The surface this nanobody covers on the DNA transformation protein from Amaricoccus is mostly helical, with nonpolar side chains at its centre and charged residues around the rim, where loops and a strand contribute. All the structures and outcomes here are computed predictions, and none has been tested at the bench.

Target sequence: MLGGMAKARPEILDYYAELFEPLGVVEARRLFGGWQLLLDGRGFAFVISDVLYFRTDPPLRSELEGEGSRPFAYSRKDGREISTKLMSAPEADVDDPDALRAWAVRALAVG

Starting nanobody: EVQLVESGGGVVQPGGSLRLSCVASRIIFDGSIMAWYRQTPGNQRDWLATITRRGVTAYADSVKGRFTVSRDNAKNTVYLQMNSLRPEDTALYYCRDPNTGYWGQGTLVTVSS

Folding the sequences together gives this model.
Amino acid sequence: MLGGMAKARPEILDYYAELFEPLGVVEARRLFGGWQLLLDGRGFAFVISDVLYFRTDPPLRSELEGEGSRPFAYSRKDGREISTKLMSAPEADVDDPDALRAWAVRALAVG
Amino acid sequence: EVQLVESGGGVVQPGGSLRLSCVASRIIFDGSIMAWYRQTPGNQRDWLATITRRGVTAYADSVKGRFTVSRDNAKNTVYLQMNSLRPEDTALYYCRDPNTGYWGQGTLVTVSS
């Protein structure tokens, strides 16, 4: 049995690639347990466990928190919780392509 | 080295319009994204608008419907058309290329009677 030998690219990546294609050339690359999304070579988002997260700076993070978004966080071996600058897409917007594209354009300016 | 030069600021009455320009002194081919910010004294720079290479835009709620960002890639120029200006729009306006991380010196817009 060779199932699982190379972890399959999640189908949701094709969905997001198509959704974000009007913004530019969309690429996805495997990175640290998830998939980084890039537009014209510029990273702006990740898909981790089928959840879309946007890269943020403090102002964008605050706005997304106000919409109910949560950071991607993980625990280190020493027990410390690491909270990243990645903020989940607002739940109200996950089915709204125009809203997701607007957030993506915001995330593209982070840097 | 990429340099960004903003221009078009000035003094205008409330309700008036201004068009700002941001010219890159060198070609920015990977400038897939360009953004406008503004800053008042004592405050952080506020994001206003972003435009992708293909012309897809996003705006801060405070300026949506009044400001329009556009670009002319042949001239390495990004514009900010500002309509229905209010006194609270008085600020130093900056363009930014996130790929280089550079800011221009800014152009001052004053809205007062």
């Amino acid at each position: 049995m060779l199932g699982g030998m190379a972890k399959a690219r999640p189908e949701i990546l094709d969905y997001y690639a198509e959704l974000f294609e009007p913004l530019g050339v969309v690429e996805a690359r495997r990175l640290f347990g998830g998939w980084q999304l890039l537009l014209d070579g510029r990273g702006f988002a990740f898909v981790i466990s089928d959840v879309l997260y946007f890269r943020t700076d403090p102002p964008l993070r605050s706005e997304l928190e106000g919409e109910g978004s949560r950071p991607f966080a993980y625990s280190r071996k020493d027990g410390r919780e690491i909270s990243t600058k990645l903020m989940s897409a607002p739940e109200a917007d996950v089915d709204d392509p125009d809203a997701l594209r607007a957030w993506a354009v915001r995330a593209l300016a982070v840097g | 080295e990429v340099q960004l030069v903003e221009s078009g600021g000035g003094v205008v009455q409330p309700g008036g319009s201004l068009r700002l320009s941001c010219v890159a002194s060198r070609i920015i081919f990977d400038g897939s994204i360009m953004a406008w910010y503004r800053q008042t004294p004592g405050n952080q720079r506020d994001w206003l608008a972003t435009i992708t290479r293909r012309g897809v835009t996003a705006y801060a709620d405070s300026v949506k419907g009044r400001f329009t960002v556009s670009r002319d890639n042949a001239k390495n120029t990004v514009y900010l058309q500002m309509n229905s200006l209010r006194p609270e729009d008085t600020a130093l306006y900056y363009c930014r290329d996130p790929n280089t991380g550079y800011w221009g010196q800014g152009t001052l817009v004053t809205v007062s009677s």

Residues are numbered sequentially along each chain, rather than by an antibody convention. At the outset, the binder's CDR2 lies across target residues E21 to G24 and V105. I33 in CDR1 rests on the target's L108, framework W47 lies against its R106, and CDR3 reaches its R42 and A109. Each mutant is made from, and compared with, the parent sequence, meaning the best design so far.

The first mutant carries R to S at position 54, in CDR2. The arginine forms a salt bridge with the target's E21, hydrogen bonds to that residue's backbone and lies against G24. Predicted affinity falls, and the mutant cannot be placed on the target with confidence. Serine is short and uncharged, so it probably cannot replace the arginine's hold on E21.

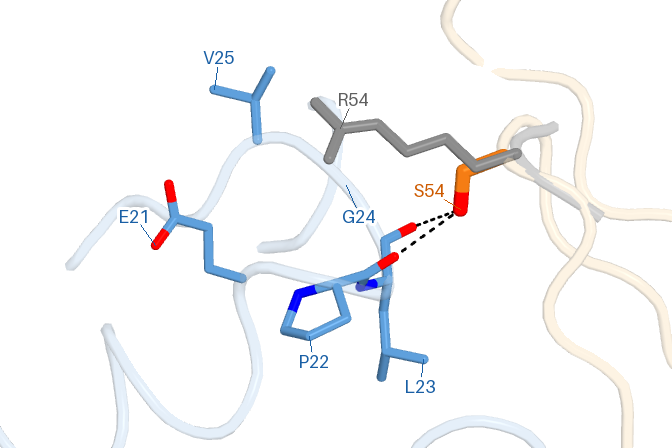
R to S at position 54 near target residues E21 to V25, with the old side chain in gray, the new one in orange and the target's residues in blue. Here and below, any dashes link polar atoms that lie close in one sampled model; the discussion ignores those that don't recur across predictions.

In CDR1, the edit S to T at position 32 changes a residue that only grazes the target's D40. Predicted affinity is essentially unchanged, so the parent sequence stays. The threonine makes no consistent contact, and the binder's R96 loses its hydrogen bond to the backbone of target A109. An extra methyl group seems to offer little at this peripheral site.

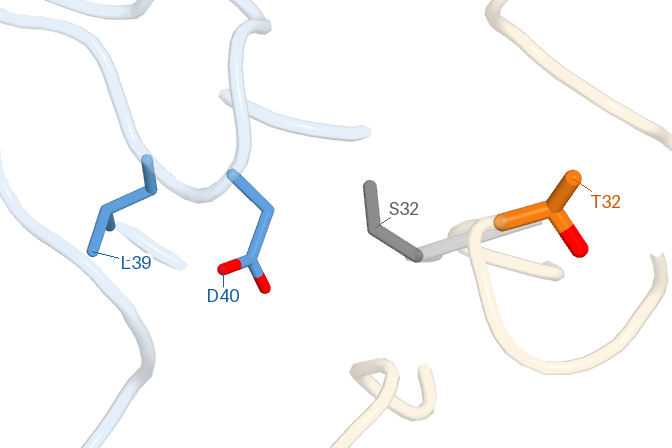
S to T at position 32, with target residues L39 and D40.

R to G at position 54 removes the side chain that pairs with the target's E21 and covers G24. Again predicted affinity falls, with no reliable binding mode. As with serine, the loss of charge and reach is the likely cause, and glycine may also loosen the loop.

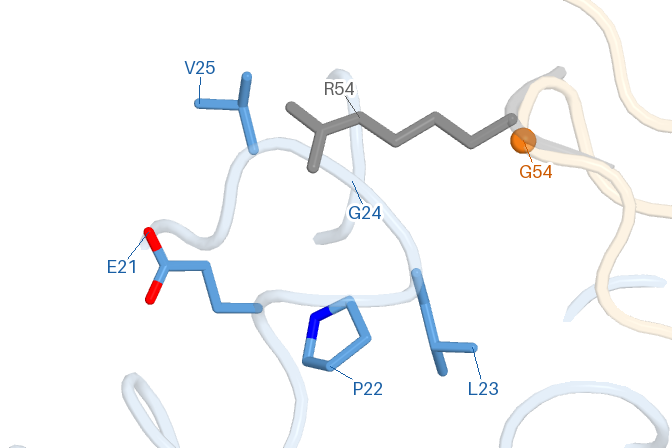
R to G at position 54, with target residues E21 to V25.

The next edit is V to A at position 56, a CDR2 residue that sits against the target's L23. Predicted affinity holds level, and the edit is not kept. Alanine only brushes L23 and V105, while the binder's I33 gains contact with target R42 and its D61 comes near the similarly charged target E63. The valine's full bulk appears dispensable.

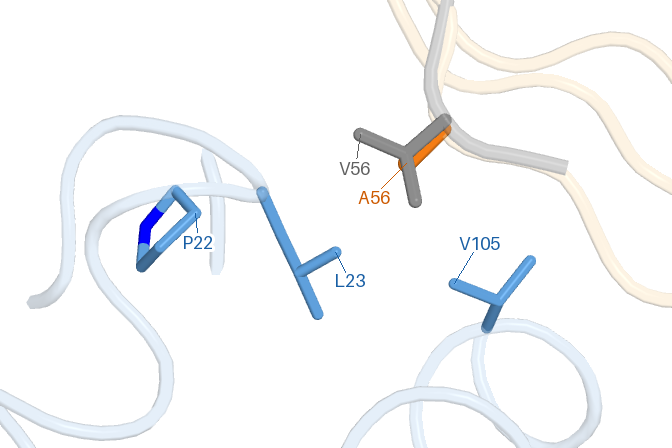
V to A at position 56, with target residues P22, L23 and V105.

In CDR3, N to K at position 99 replaces an asparagine that hydrogen bonds to R42 on the target's strand. Predicted affinity falls sharply, and no dependable complex emerges. Lysine cannot accept a hydrogen bond from arginine as the asparagine's oxygen can, and it would bring positive charges together.

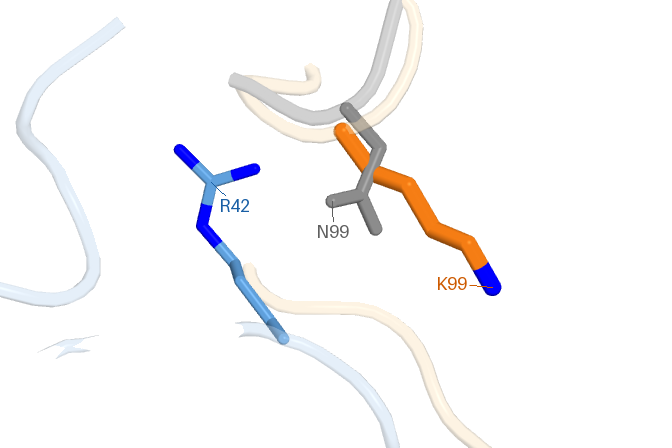
N to K at position 99, with target residue R42.

N to Q at position 99 keeps the amide that meets target R42 but lengthens the side chain by a methylene. This too brings a large fall in predicted affinity and leaves the placement uncertain. Since glutamine is neutral, repulsion cannot be the whole explanation at this position. The hydrogen bond, or the loop's shape, probably depends on asparagine's exact length.

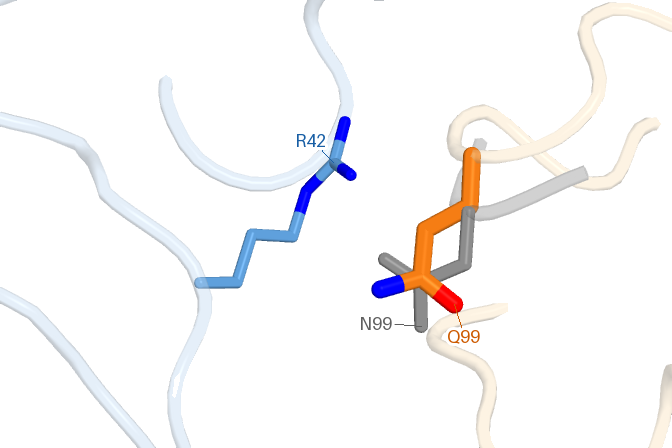
N to Q at position 99, with target residue R42.

With V to Q at position 56, a longer, polar side chain replaces the valine against target L23. Predicted affinity falls. Glutamine still lies on L23, and the binder's N99 gains packing against target R42, so the contacts do not explain the decline. Because alanine is tolerated, the cost may lie in holding a flexible amide against a leucine.

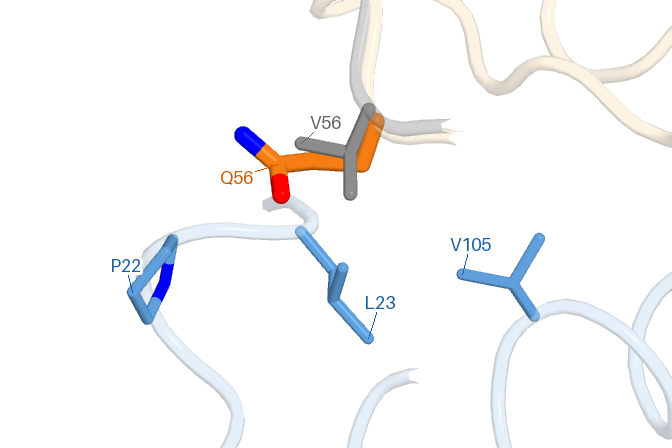
V to Q at position 56, with target residues P22, L23 and V105.

Another CDR2 mutant has R to W at position 53, where the arginine makes only glancing contact with the target's D40. The fall in predicted affinity is steep, and the binder finds no convincing position. So light a contact hardly accounts for that. The arginine may attract the aspartate from a distance, and a rigid indole may be difficult to accommodate.

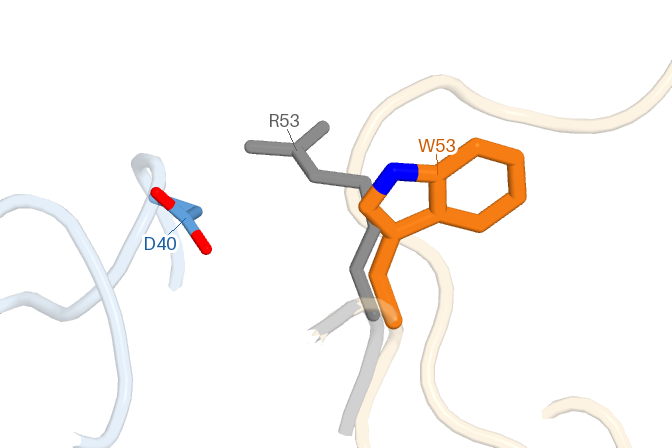
R to W at position 53, with target residue D40.

R to K at position 54 preserves the positive charge of the residue that grips the target's E21 by both side chain and backbone. Predicted affinity falls heavily, further than with serine or glycine, and the pose is unresolved. Charge alone seems insufficient. All these replacements lack arginine's flat guanidinium group, which can donate hydrogen bonds in several directions, though why lysine fares worst is unclear.

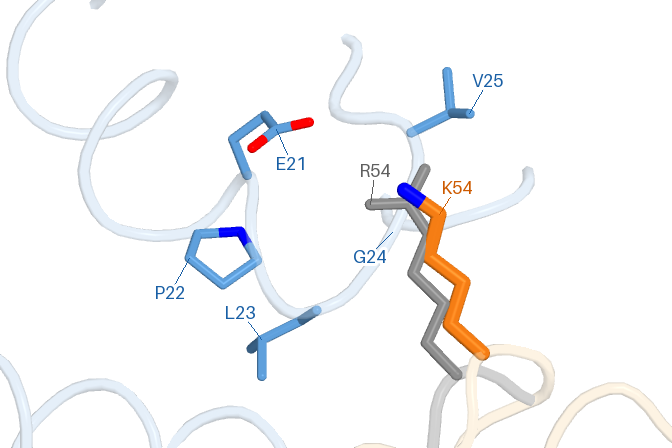
R to K at position 54, with target residues E21 to V25.

The edit T to V at position 50 exchanges a hydroxyl for a methyl on a CDR2 residue that rests on target V105. Predicted affinity falls a long way, with no trustworthy pose to inspect. The two residues are nearly the same shape, and the contact with V105 does not explain the result. Perhaps the hydroxyl supports the nanobody's own local structure.

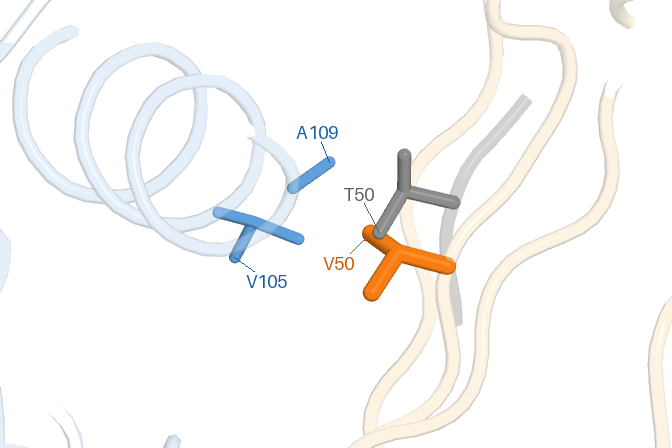
T to V at position 50, with target residues V105 and A109.

R to H at position 53 puts a small ring in place of the arginine that skims target D40. Predicted affinity falls, less severely than with tryptophan, and the docking is again uncertain. Both rings give up a flexible, reliably positive side chain, which suggests that this helps near D40 even without close contact.

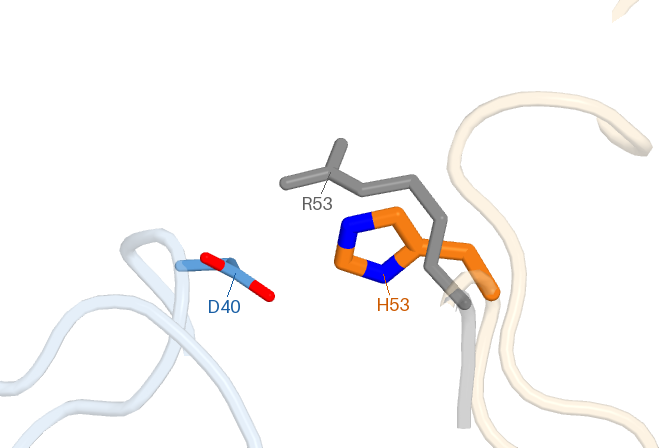
R to H at position 53, with target residue D40.

N to A at position 99 trims away the amide that hydrogen bonds to target R42. The result is a fall in predicted affinity, milder than with lysine or glutamine, and no well-defined complex. A reasonable reading is that losing the hydrogen bond is costly, and that a longer side chain adds a fitting problem.

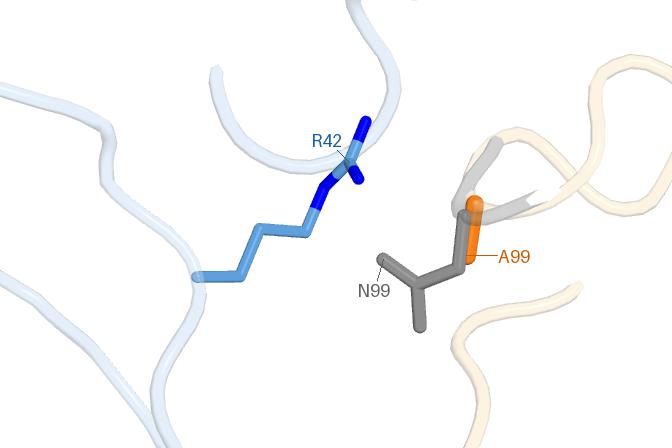
N to A at position 99, with target residue R42.

T to S at position 57 takes a methyl group off a CDR2 residue at the fringe of target V105. Predicted affinity rises, and this mutant becomes the parent sequence. Serine touches V105 just as lightly, and the binder's D61 now sits near target E63, a pairing of like charges that should not help. The contacts leave the gain unexplained, although an unbranched residue might let CDR2 settle more comfortably.

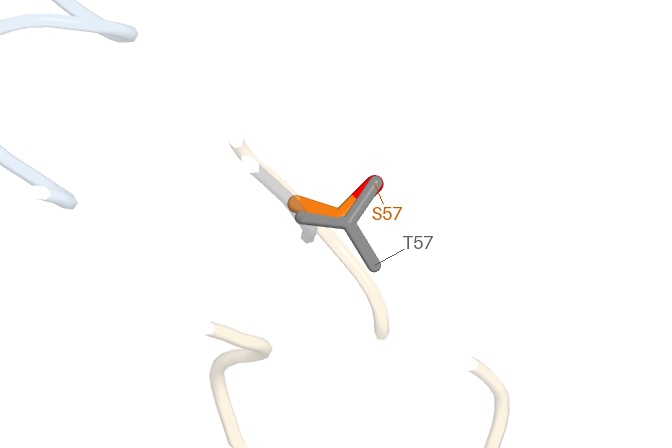
T to S at position 57, with no target residue close enough to be drawn.

On this background comes P to T at position 98, in CDR3. The proline lies against the target's A109, and its backbone hydrogen bonds to target R42. Predicted affinity falls sharply, and the binding mode is no longer clear. Proline's ring restricts the backbone, and it may be holding this residue and the neighbouring N99 in position for R42.

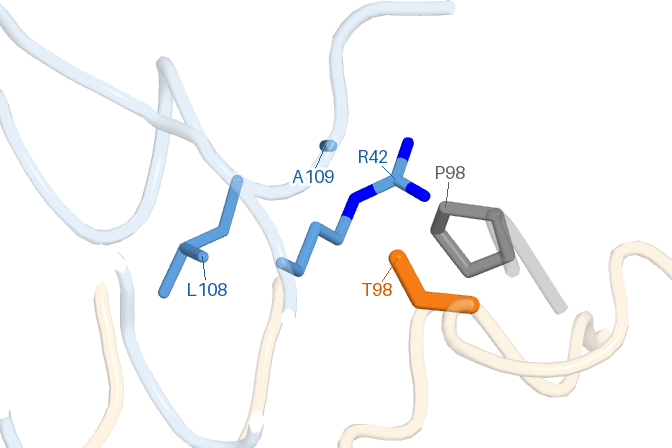
P to T at position 98, with target residues R42, L108 and A109.

P to R at position 98 puts a long, charged side chain at that same site between target A109 and R42. Here too the fall in predicted affinity is large, without a credible pose. Repulsion from R42 could contribute, but the similar result with threonine points to loss of the proline's shape and rigidity as the shared cause.

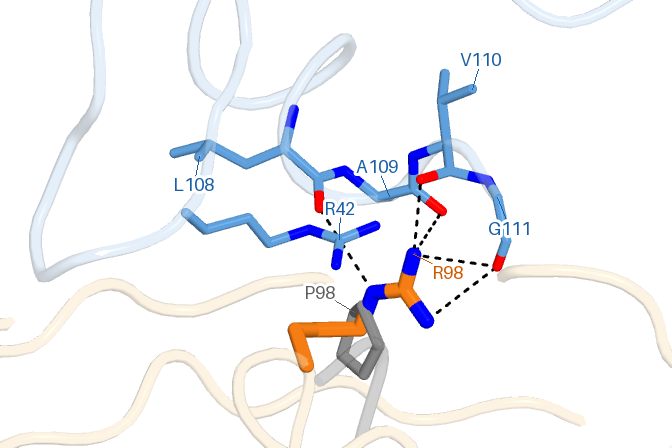
P to R at position 98, with target residues R42 and L108 to G111.

Back in CDR2, T to V at position 52 alters a threonine that, in the current parent sequence, only lightly contacts target L23 and V105. Predicted affinity rises, and the edit is carried forward alongside S57. The valine sits snugly against both residues. Replacing the hydroxyl with a methyl probably suits this nonpolar patch while preserving the fit. The same exchange has the opposite outcome at position 50, so the local setting matters.

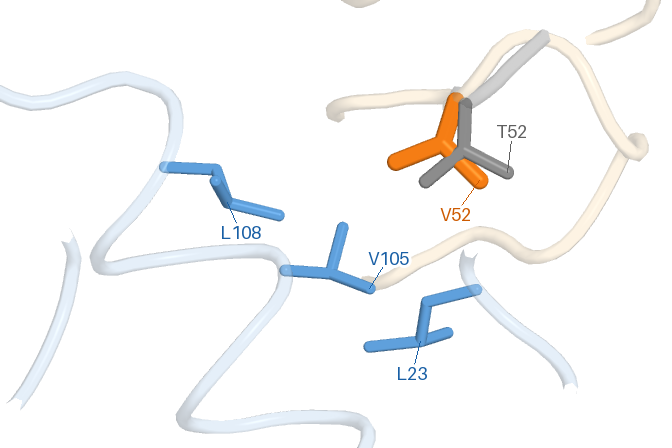
T to V at position 52, with target residues L23, V105 and L108.

V to Y at position 56 places an aromatic ring where the valine meets target L23. Predicted affinity stays much the same, and the parent sequence keeps its valine. Tyrosine covers target P22 as well as L23, without evident benefit. With alanine also tolerated and glutamine disfavored, this position seems more sensitive to the character of its contact surface than to size.

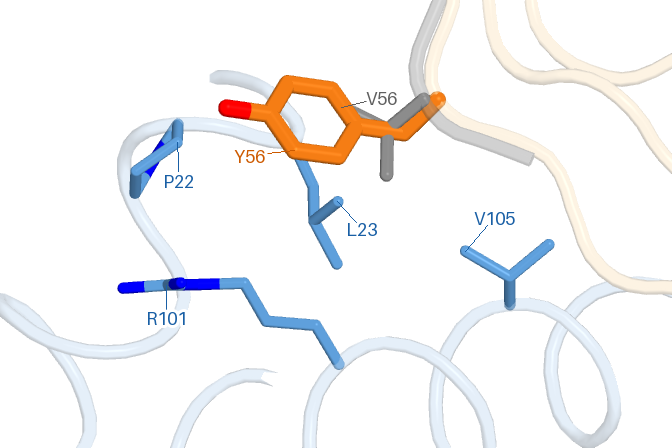
V to Y at position 56, with target residues P22, L23, R101 and V105.

V to F at position 52 enlarges the side chain nestled against target L23 and V105. Predicted affinity falls steeply, and no pose can be assigned with confidence. Phenylalanine is suitably nonpolar, but it is probably too large for a space that valine already fills.

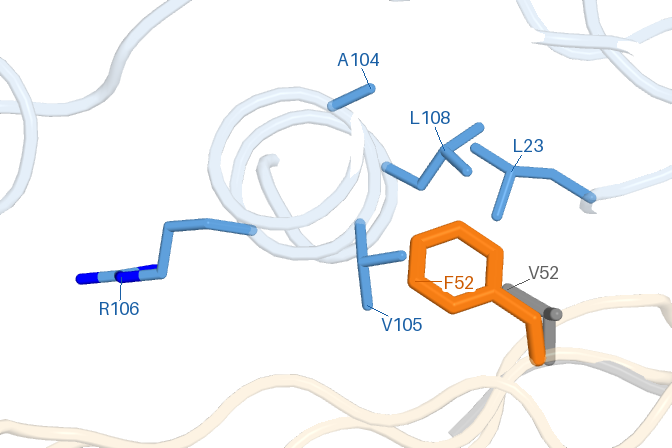
V to F at position 52, laid onto the parent sequence's pose, with target residues L23, V105 and L108 among those drawn.

V to E at position 52 introduces a carboxylate where the valine contacts target L23 and V105. Predicted affinity falls by a wide margin, and the complex is poorly defined. Burying a charge against these side chains would probably cost its hydration without providing a partner.

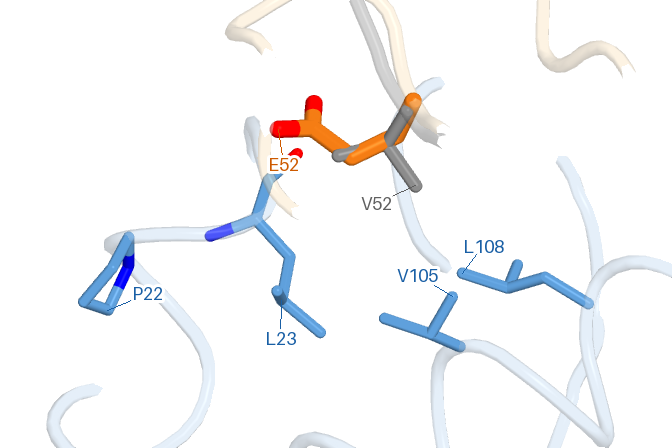
V to E at position 52, laid onto the parent sequence's pose, with target residues P22, L23, V105 and L108.

The best design combines T to S at position 57 with T to V at position 52. Its predicted affinity is far above that of the starting nanobody, although its interface is modelled with only moderate confidence.

Final nanobody: EVQLVESGGGVVQPGGSLRLSCVASRIIFDGSIMAWYRQTPGNQRDWLATIVRRGVSAYADSVKGRFTVSRDNAKNTVYLQMNSLRPEDTALYYCRDPNTGYWGQGTLVTVSS

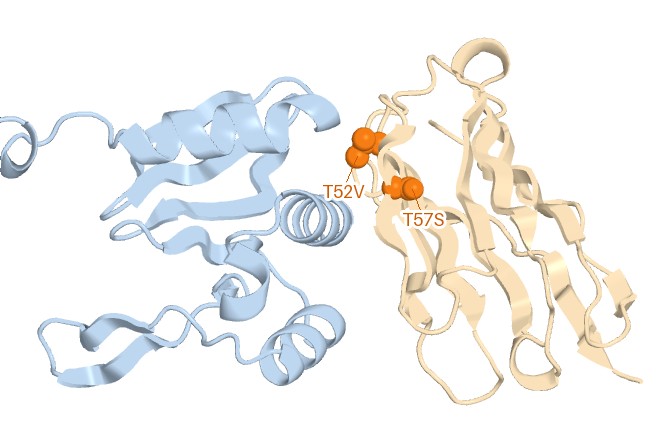
The whole final complex, with the target in pale blue, the binder in pale orange and the side chains that differ from the start as orange spheres.

For this target, the predictions favor a compact nonpolar centre flanked by precisely shaped polar contacts. The patch formed by target L23 and V105 is best served by a small, branched hydrophobe at binder position 52, with valine preferred to threonine and both a bulky ring and a negative charge to be avoided. At the rim, target E21 calls for arginine at position 54, and target R42 for asparagine at 99, beside a proline at 98 that rests on A109. Even lysine at 54 and glutamine at 99 are poor substitutes.

The predictions also favor keeping T50 on target V105, keeping R53 near target D40 and using serine at 57, for reasons the contacts do not settle. Position 56 accepts alanine, valine or tyrosine but disfavors glutamine, and position 32 takes serine or threonine. The binder's I33, W47, A58 and R96 also contact the target but are never varied, so their preferences remain open, as does the effect of placing its D61 near the target's E63.